Designing a helical minibinder against an HxlR-type protein

A tryptophan, with an arginine as its next-door neighbor, marks the site we are studying on an HTH hxlR-type domain-containing protein from Gammaproteobacteria. Our binder has 65 residues and faces it with two helices. Every structure and binding verdict here comes from computation, and none from experiment.

Target sequence: MKWHELGEMNCPIARTLSIFGDRWTLLIIRNAFMKTRRFDDFQKQLGITRHLLTERINRLVEQKIFEKVLYHEAPKRYEYKLTEKGLALYPIIVTMSTWGNIWQNENKQFPELRYLHKNCGQLTSPSLTCDCCKQPIDARQMSPVYVSGEE

Starting binder: NLSREERLKLFEKRFKAFDKWAGKYQERYADIKDAGLATEELEKRYEAVMAEYGRRYEALDKARQ

Predicted starting complex, target first:
């Protein structure tokens, strides 16, 4: 299946994977949430070539996840900042981290990554709840339903 | 004798060519590793390529100072 076909599918997960279904793009986004903004810093942190990073960053700008921002005129220097669309990816990052703390941490050999929630001041491991009844999401109690469009 | 400016342009051209090659190598390596097919020999070769990339990257940085 071609990447173009993935981006045109009804499935929103497939469309999302057309953007960051590779090894490095989601890690670039993670580092942006940790305040990395400069190309050379992304490159050093991820240990990838400029060619690979250029392709991924250009895609993120094209998809309006990153914004290329001029911050110095002479010489011209640019930063890459998360847009509102990019910031909306944060729950995905946090959920992956929470799952990894539990399921990819055999014998608890790695430190856990938790999150300070500034509003309440607590270190938290956020979870998903139903927006109607507030109970936790349970895979055995969910069914996907398409609710829009003209079938 | 090449001037400093001419030497820097040559350095940049050589780095750009190596960078493109190394990037394609890195993509291929990642595909092989994701498929579970990476051998110990491939891992050592990959590490050598990325070490050489780092050396050339640092050399370019110094040349630009």
């Amino acid at each position: 299946m071609k990447w173009h076909e993935l981006g045109e599918m009804n499935c929103p997960i497939a469309r999302t994977l057309s953007i960051f279904g590779d090894r490095w793009t989601l890690l670039i986004i993670r580092n942006a949430f940790m305040k990395t903004r400069r190309f050379d810093d992304f490159q050093k942190q991820l240990g990838i070539t400029r060619h690979l990073l250029t392709e991924r960053i250009n895609r993120l700008v094209e998809q309006k996840i990153f914004e290329k921002v001029l911050y110095h005129e002479a010489p011209k220097r640019y930063e890459y900042k998360l847009t509102e669309k990019g910031l909306a990816l944060y729950p995905i990052i946090v959920t992956m981290s929470t799952w990894g703390n539990i399921w990819q941490n055999e014998n608890k050999q790695f430190p856990e990554l938790r999150y300070l929630h500034k509003n309440c001041g607590q270190l938290t491991s956020p979870s998903l709840t139903c927006d109607c009844c507030k109970q936790p999401i349970d895979a055995r109690q969910m069914s996907p339903v398409y609710v829009s469009g003209e079938e | 004798n090449l001037s400093r400016e001419e030497r820097l342009k040559l350095f940049e051209k050589r780095f750009k060519a190596f960078d493109k090659w190394a990037g394609k190598y890195q993509e291929r390596y990642a595909d092989i590793k994701d498929a579970g097919l990476a051998t110990e020999e491939l891992e050592k070769r990959y590490e050598a390529v990325m070490a050489e990339y780092g050396r050339r990257y640092e050399a370019l940085d110094k040349a630009r100072q």

On the target, Trp24, Arg50, His51, Leu52 and Arg56 lie in helices, while Arg23, Gly47, Ile48 and Thr49 lie in loops. Each round mutates the binder and compares the result with the parent sequence, meaning the best design so far.

Round 1. Is A30Y likely to gain or lose affinity for the target? Prediction: likely to gain. Ala30, on the binder's first helix, rests against the target's Arg23 and Trp24. Tyrosine keeps these partners and probably covers more of their flat surfaces with its ring. The binder's Asp19 also comes to lean on the target's His51. A30Y joins the parent sequence.

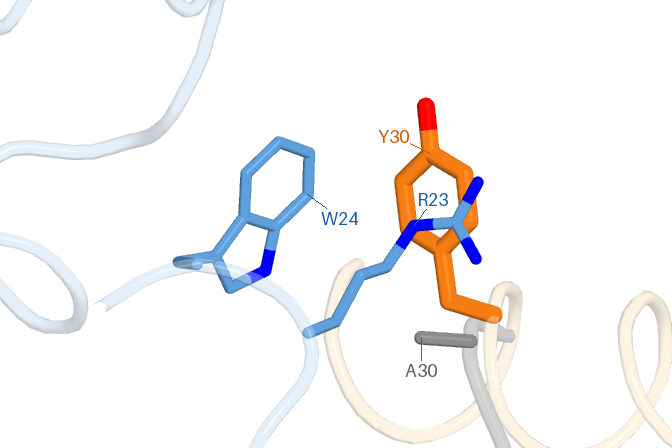
A30Y beside the target's Arg23 and Trp24, with the old side chain gray, the new one orange and target residues blue. Each close-up shows one of several predicted models, with close polar atoms joined by dashes; some don't hold up in repeat predictions, and the text doesn't count them.

Round 2. True or false: F15W makes the binder weaker? Prediction: false, it becomes stronger. Phenylalanine and tryptophan at this first-helix position both only graze the target's Arg50, so direct contact does not explain the gain. The binder's Gln26 now nestles against the target's Thr49, which may reflect a small shift in seating. We keep F15W.

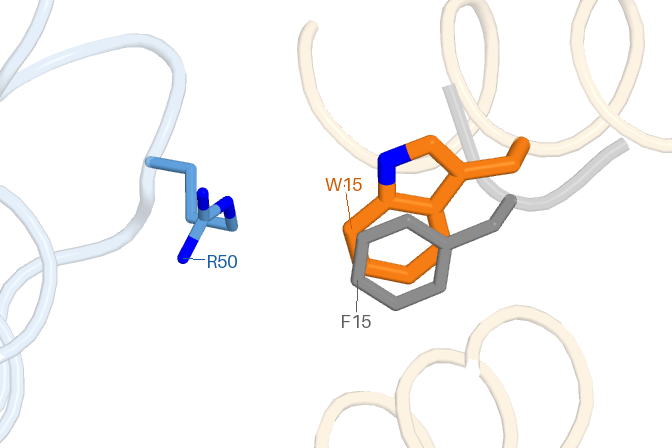
F15W with the target's Arg50.

Round 3. Is Y57W worth synthesizing for tighter binding? Prediction: probably not; binding looks unchanged. Tyr57, on the binder's second helix, lies against the target's Arg50 and hydrogen-bonds to it. Tryptophan preserves the contact without the bond, suggesting that the bond is dispensable. The parent sequence stays.

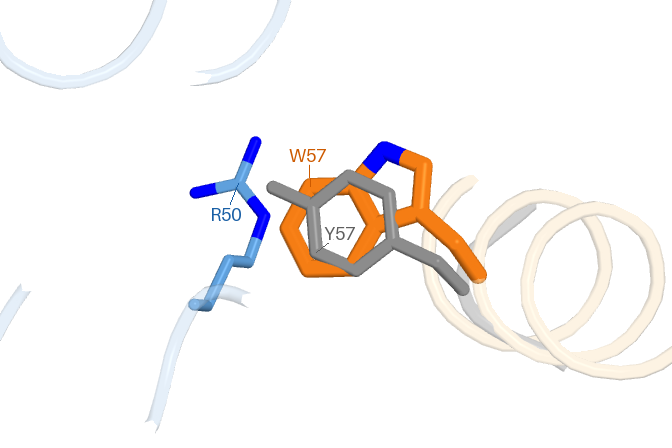
Y57W with the target's Arg50.

Round 4. How would you classify E27L: enhancing, neutral or detrimental to affinity? Prediction: neutral. The binder's first-helix Glu27 touches the target's Leu52 and forms a salt bridge with Arg56. Leucine retains only the Leu52 contact. Perhaps the bridge contributes little, or nonpolar packing compensates. Glutamate remains.

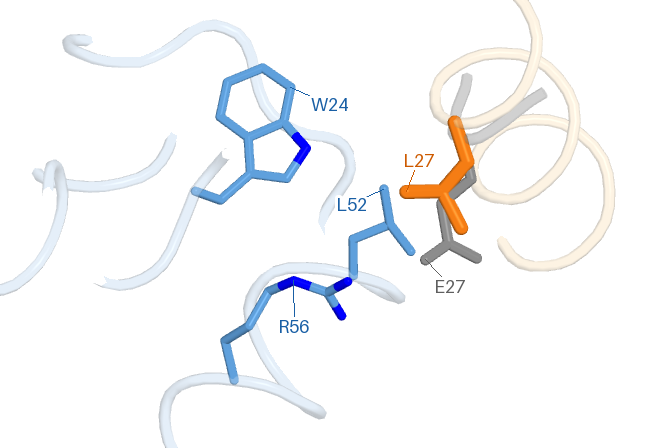
E27L with the target's Trp24, Leu52 and Arg56.

Round 5. Does Y53Q improve, impair or maintain binding? Prediction: it likely impairs it severely. The binder's second-helix Tyr53 sits against the target's Thr49 and hydrogen-bonds to the backbone of Arg50. With glutamine, the binder can no longer be placed reliably. Glutamine can form hydrogen bonds too, so the ring's reach and rigidity probably matter. We keep tyrosine.

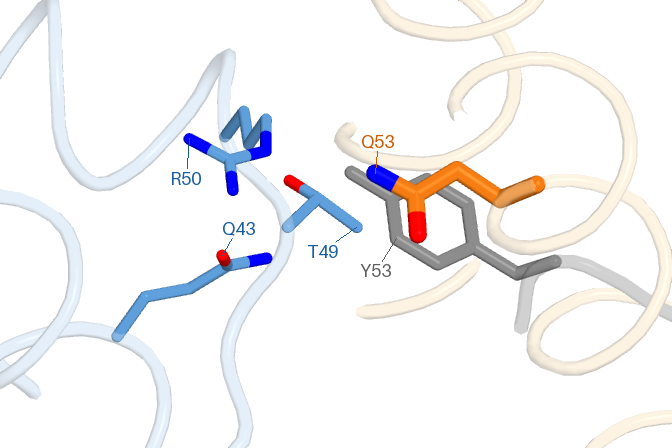
Y53Q with the target's Gln43, Thr49 and Arg50.

Round 6. Should K20M/E27P/Y30K/D34S gain or lose affinity? Prediction: likely a large loss. Along the first helix, Met20 still meets the target's His51 and Pro27 its Leu52, but the salt bridges from position 27 to Arg56 and from 34 to Arg23 vanish. Lys30 stays against the target's Arg23 and Trp24, adding a backbone hydrogen bond to Arg23. The binder's Asp31 gains a bridge to that arginine, while its Gln26 loses contact with the target's Thr49. Proline disrupts helices and lysine brings like charge near arginine, but we cannot single out a culprit. None is kept.

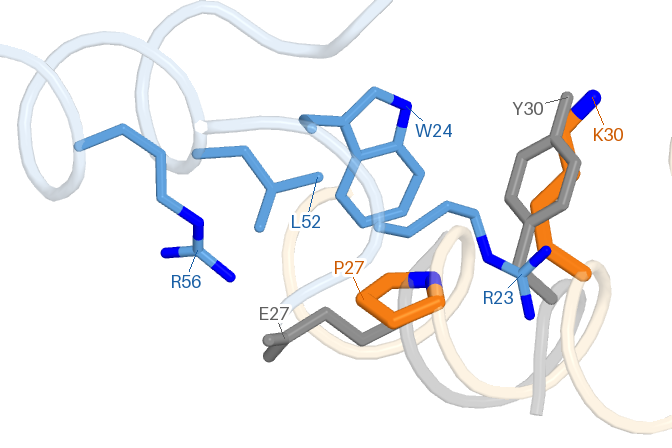
Y30K and E27P with the target's Arg23, Trp24, Leu52 and Arg56.

Round 7. True or false: Y30M weakens binding? Prediction: false; it barely shifts. Like tyrosine, methionine covers the target's Arg23 and Trp24, so sufficient bulk may matter more than a ring. The binder's Glu27 and Asp31 gain salt bridges to Arg23, and Glu27 hydrogen-bonds to Trp24, while its Gln26 slips off the target's Leu52. Tyrosine stays.

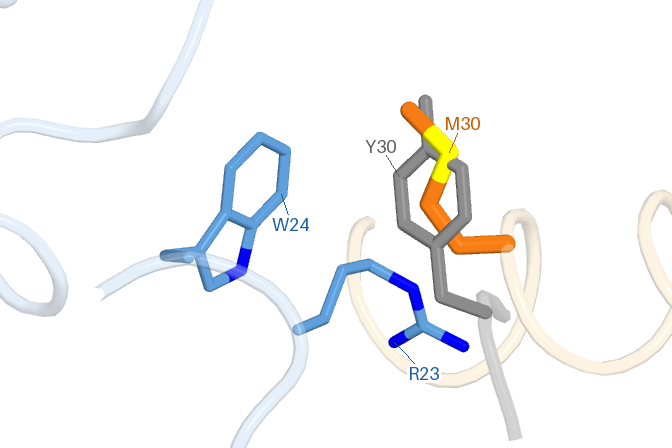
Y30M with the target's Arg23 and Trp24.

Round 8. Would Q26W be worth making for a tighter grip? Prediction: no, it probably binds far worse. The binder's first-helix Gln26 is surrounded by the target's Trp24, Ile48, Thr49 and Leu52, and hydrogen-bonds to the backbone of Gly47 and Thr49. Tryptophan leaves the binding position uncertain, plausibly because its bulky ring cannot reproduce the amide's bonds to that loop. We discard it.

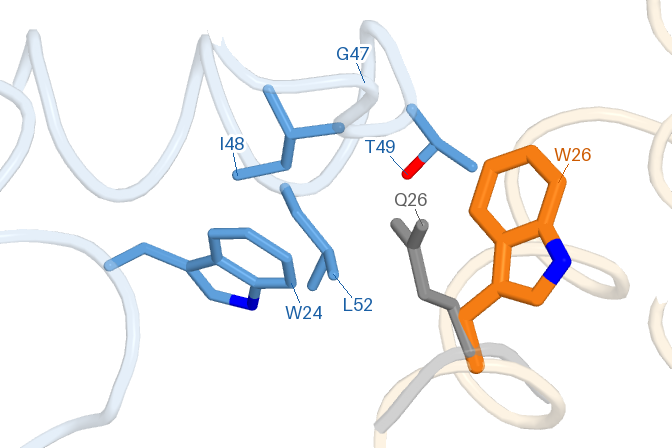
Q26W, laid onto the earlier design's pose, with the target's Trp24, Gly47, Ile48, Thr49 and Leu52.

Round 9. Is A22L/Q26L/Y53R enhancing, neutral or detrimental to affinity? Prediction: strongly detrimental. No dependable arrangement of the complex emerges. The binder loses the side chains at 26 and 53 that bond to the target's backbone, and its small first-helix Ala22, which brushes the target's Thr49, grows larger. Any of these could contribute, and all are dropped.

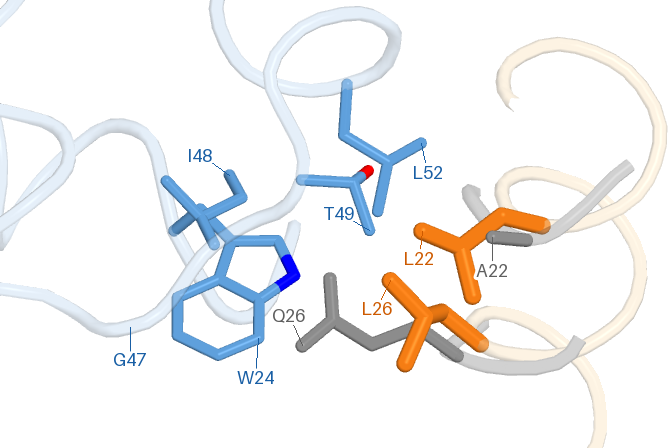
Q26L and A22L, laid onto the earlier design's pose, with the target's Trp24, Gly47, Ile48, Thr49 and Leu52.

Round 10. Will K20L/G23S/Y57W/D61E improve, impair or maintain binding? Prediction: it likely improves it. The binder's first-helix Gly23 only skims the target's Thr49 and Leu52, whereas serine hydrogen-bonds to Thr49 and fits against Thr49, His51 and Leu52. Leu20 inherits lysine's contact with His51, Trp57 lies on Arg50 without tyrosine's bond, and second-helix position 61 stays clear of the target. The binder's Asp19 lets go of Arg50, and its Gln26 of Leu52. Serine is an appealing explanation, but it is not tested alone. All four mutations are carried forward.

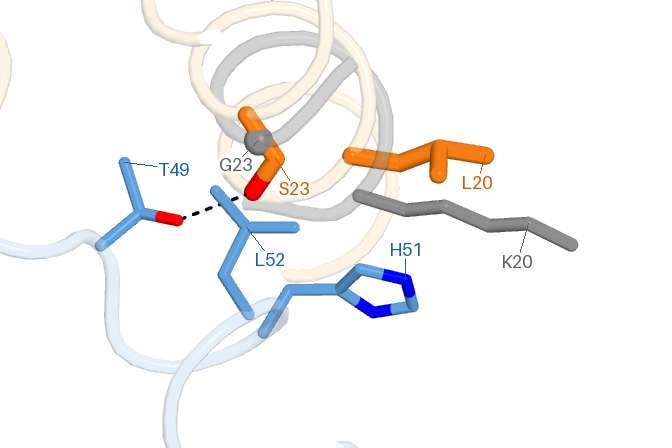
G23S and K20L with the target's Thr49, His51 and Leu52.

Round 11. Do you expect Q26K to gain or lose affinity? Prediction: likely to lose a great deal. The parent's Gln26 still bonds to the target's Gly47 and Thr49 backbone, and with lysine the binder has no credible placement. Lysine can donate hydrogen bonds but cannot accept them, and it adds charge in close quarters. As with tryptophan, losing the amide may be the problem. Glutamine stays.

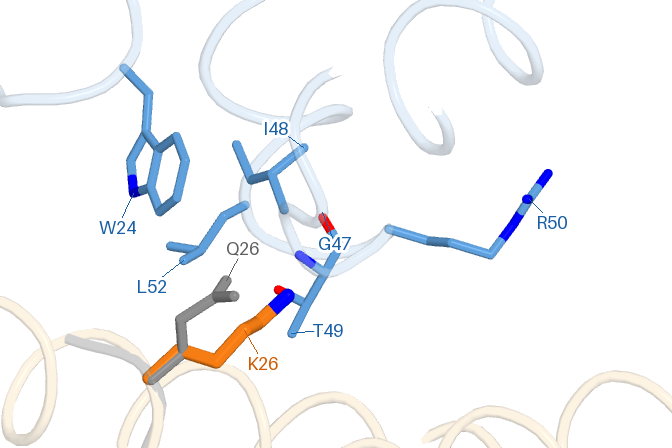
Q26K, laid onto the earlier design's pose, with the target's Trp24, Gly47, Ile48, Thr49, Arg50 and Leu52.

Round 12. True or false: F11M/D34Q/E47A gives a weaker binder? Prediction: false, a stronger one. Gln34 replaces aspartate's salt bridge to the target's Arg23 with a hydrogen bond. The binder's Glu27 now bridges to that arginine and hydrogen-bonds to the target's Trp24. Binder positions 11 and 47, on the first and second helices, make no lasting target contact before or after. The rearranged bonds may help, though no single mutation can take credit. All three enter the parent sequence.

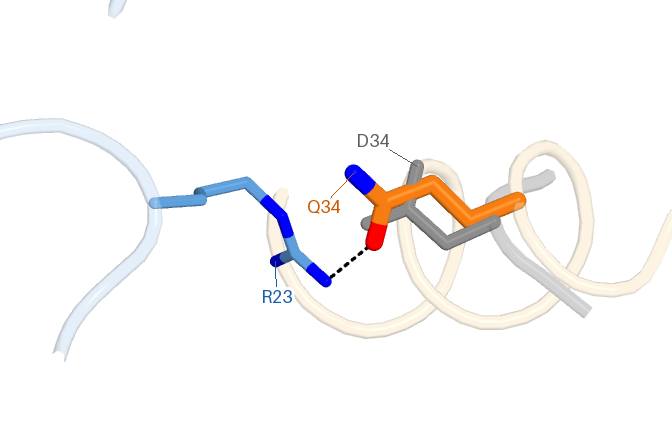
D34Q with the target's Arg23.

Round 13. Does A22D merit synthesis if we want tighter binding? Prediction: no, it probably binds much worse. The binder's Ala22 makes only glancing contact with the target's Thr49, yet aspartate leaves the complex without a well-defined pose. Perhaps there is no room for a larger, charged group; so slight a contact cannot tell us. Alanine remains.

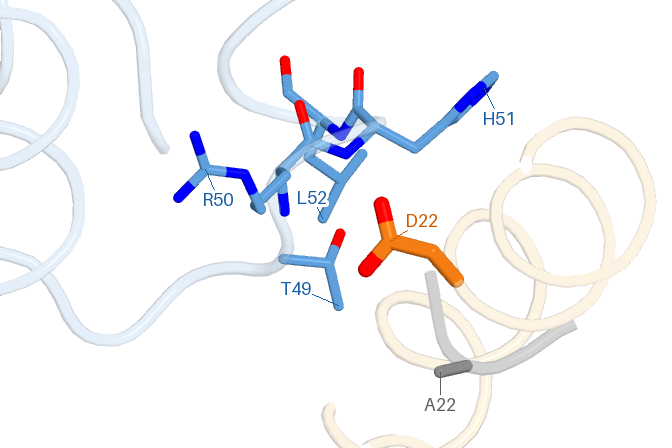
A22D, laid onto the earlier design's pose, with the target's Thr49, Arg50, His51 and Leu52.

Round 14. How should we classify the effect of W57Y on affinity? Prediction: neutral. Tyrosine, like tryptophan, rests on the target's Arg50, and it restores the hydrogen bond. Again that bond seems to add little, and the parent keeps tryptophan.

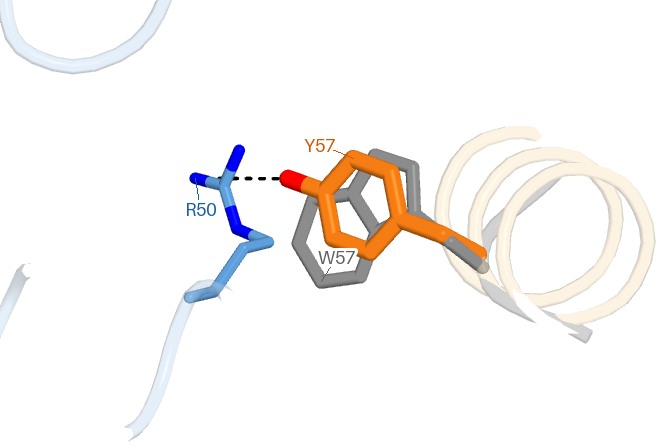
W57Y with the target's Arg50.

Round 15. What is your estimate for A22S/S23I/Y30V/Y53S: improved, impaired or maintained binding? Prediction: likely greatly impaired. The binder's position becomes unreliable. Ile23 lacks the hydroxyl that bonds to the target's Thr49, Val30 offers less cover for its Arg23 and Trp24, and Ser53 is probably too short to reach its Arg50 backbone. Ser22 adds polarity near Thr49. We cannot divide the blame, and keep none.

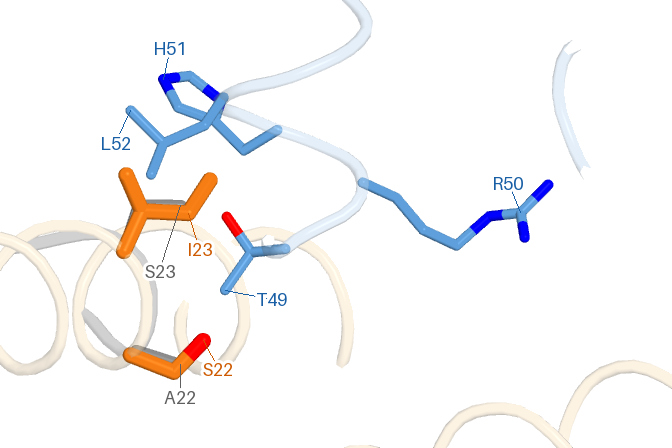
S23I and A22S, laid onto the earlier design's pose, with the target's Thr49, Arg50, His51 and Leu52.

Round 16. Is L20Q/S23T/Q26F/W57Q likely to gain or lose affinity? Prediction: likely to lose heavily. This variant has no trustworthy docking arrangement. Glutamines replace the binder's contacts with the target's His51 and Arg50, and threonine adds a methyl group beside its Thr49. Phe26 cannot make the amide's backbone bonds, making it a suspect given the earlier substitutions there, though it is not isolated. The parent sequence stands.

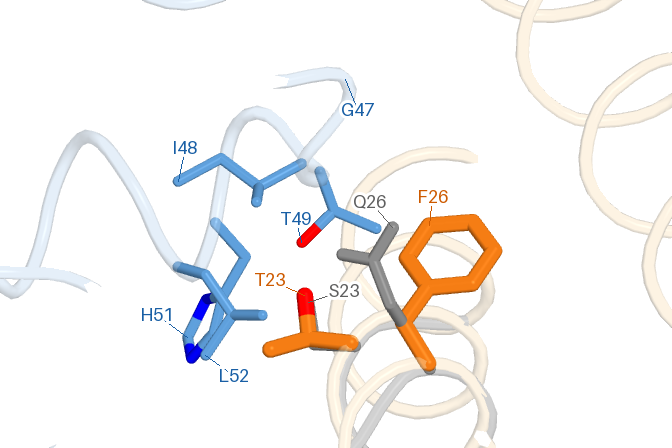
S23T and Q26F, laid onto the earlier design's pose, with the target's Gly47, Ile48, Thr49, His51 and Leu52.

Round 17. True or false: W57Q alone weakens binding? Prediction: false; it hardly moves. Glutamine keeps tryptophan's contact with the target's Arg50 and adds a hydrogen bond to its Gln43, while the binder's Gln26 regains the target's Leu52. Position 57 apparently needs no ring, and this mutation alone does not account for round 16. Tryptophan is retained.

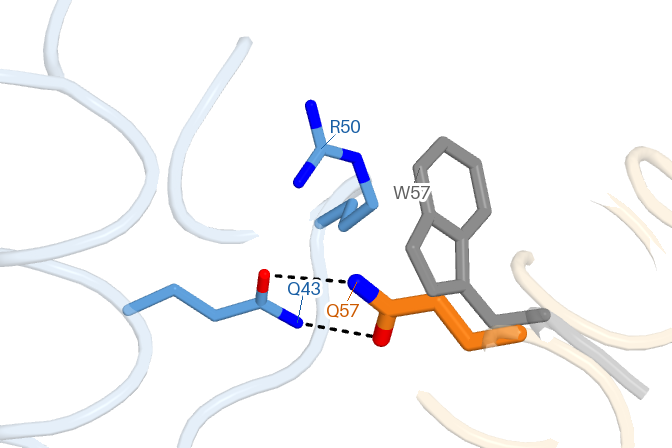
W57Q with the target's Gln43 and Arg50.

Round 18. Is E27M worth synthesizing for better affinity? Prediction: no, it probably binds worse. The binder's Glu27 has a salt bridge and a backbone hydrogen bond to the target's Arg23, a hydrogen bond to Trp24, and contact with Leu52. Methionine merely lies against Trp24 and Leu52. Why the contrast with leucine in round 4? Glutamate then paired with the target's Arg56, and its present partners may matter more. We keep glutamate.

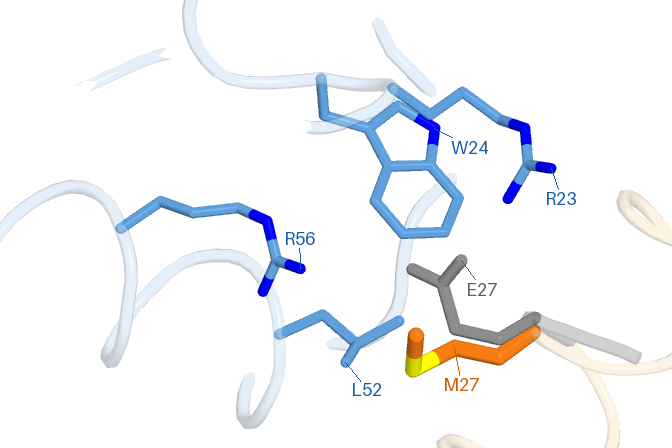
E27M with the target's Arg23, Trp24, Leu52 and Arg56.

The best design overall comes from round 12 and carries F11M/F15W/K20L/G23S/A30Y/D34Q/E47A/Y57W/D61E. It is predicted to bind far better than the starting design, with a confidently modelled interface.

Final binder: NLSREERLKLMEKRWKAFDLWASKYQERYYDIKQAGLATEELEKRYAAVMAEYGRRWEALEKARQ

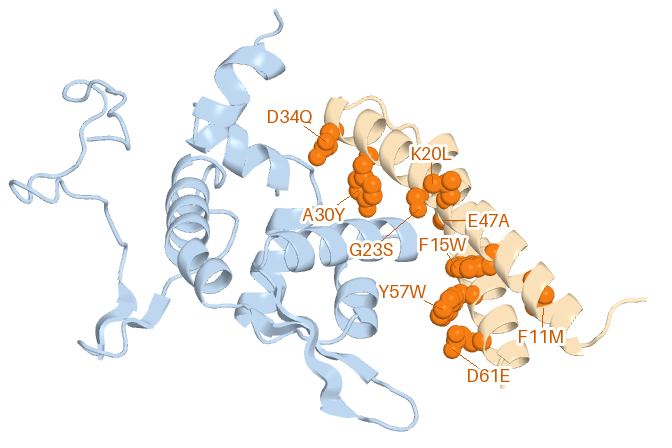
The whole final complex, with the target pale blue, the binder pale orange and side chains that differ from the start as orange spheres.

So what does this target want? The predictions favor a binder that hydrogen-bonds to its backbone, with Gln26 reaching the target's Gly47 and Thr49, and Tyr53 reaching its Arg50. Every variant replacing either fares far worse. Nearby, they favor alanine at binder position 22 and are consistent with a small hydroxyl side chain at 23, although serine arrives only in combination.

Against the target's Arg23 and Trp24, the predictions favor a substantial side chain at binder position 30, tyrosine or methionine, alongside glutamate at 27. The binder's Asp31 and Gln34 also engage that arginine, and its Asp19 and Leu20 meet the target's His51, though their separate contributions are untested. Tryptophan is preferred to phenylalanine at binder position 15 for unclear reasons, while 57 accepts tyrosine, tryptophan or glutamine. On this computed evidence, avoid replacing Gln26 or Tyr53, putting aspartate at 22, or trading Glu27 for a nonpolar residue once it engages the target's Arg23 and Trp24.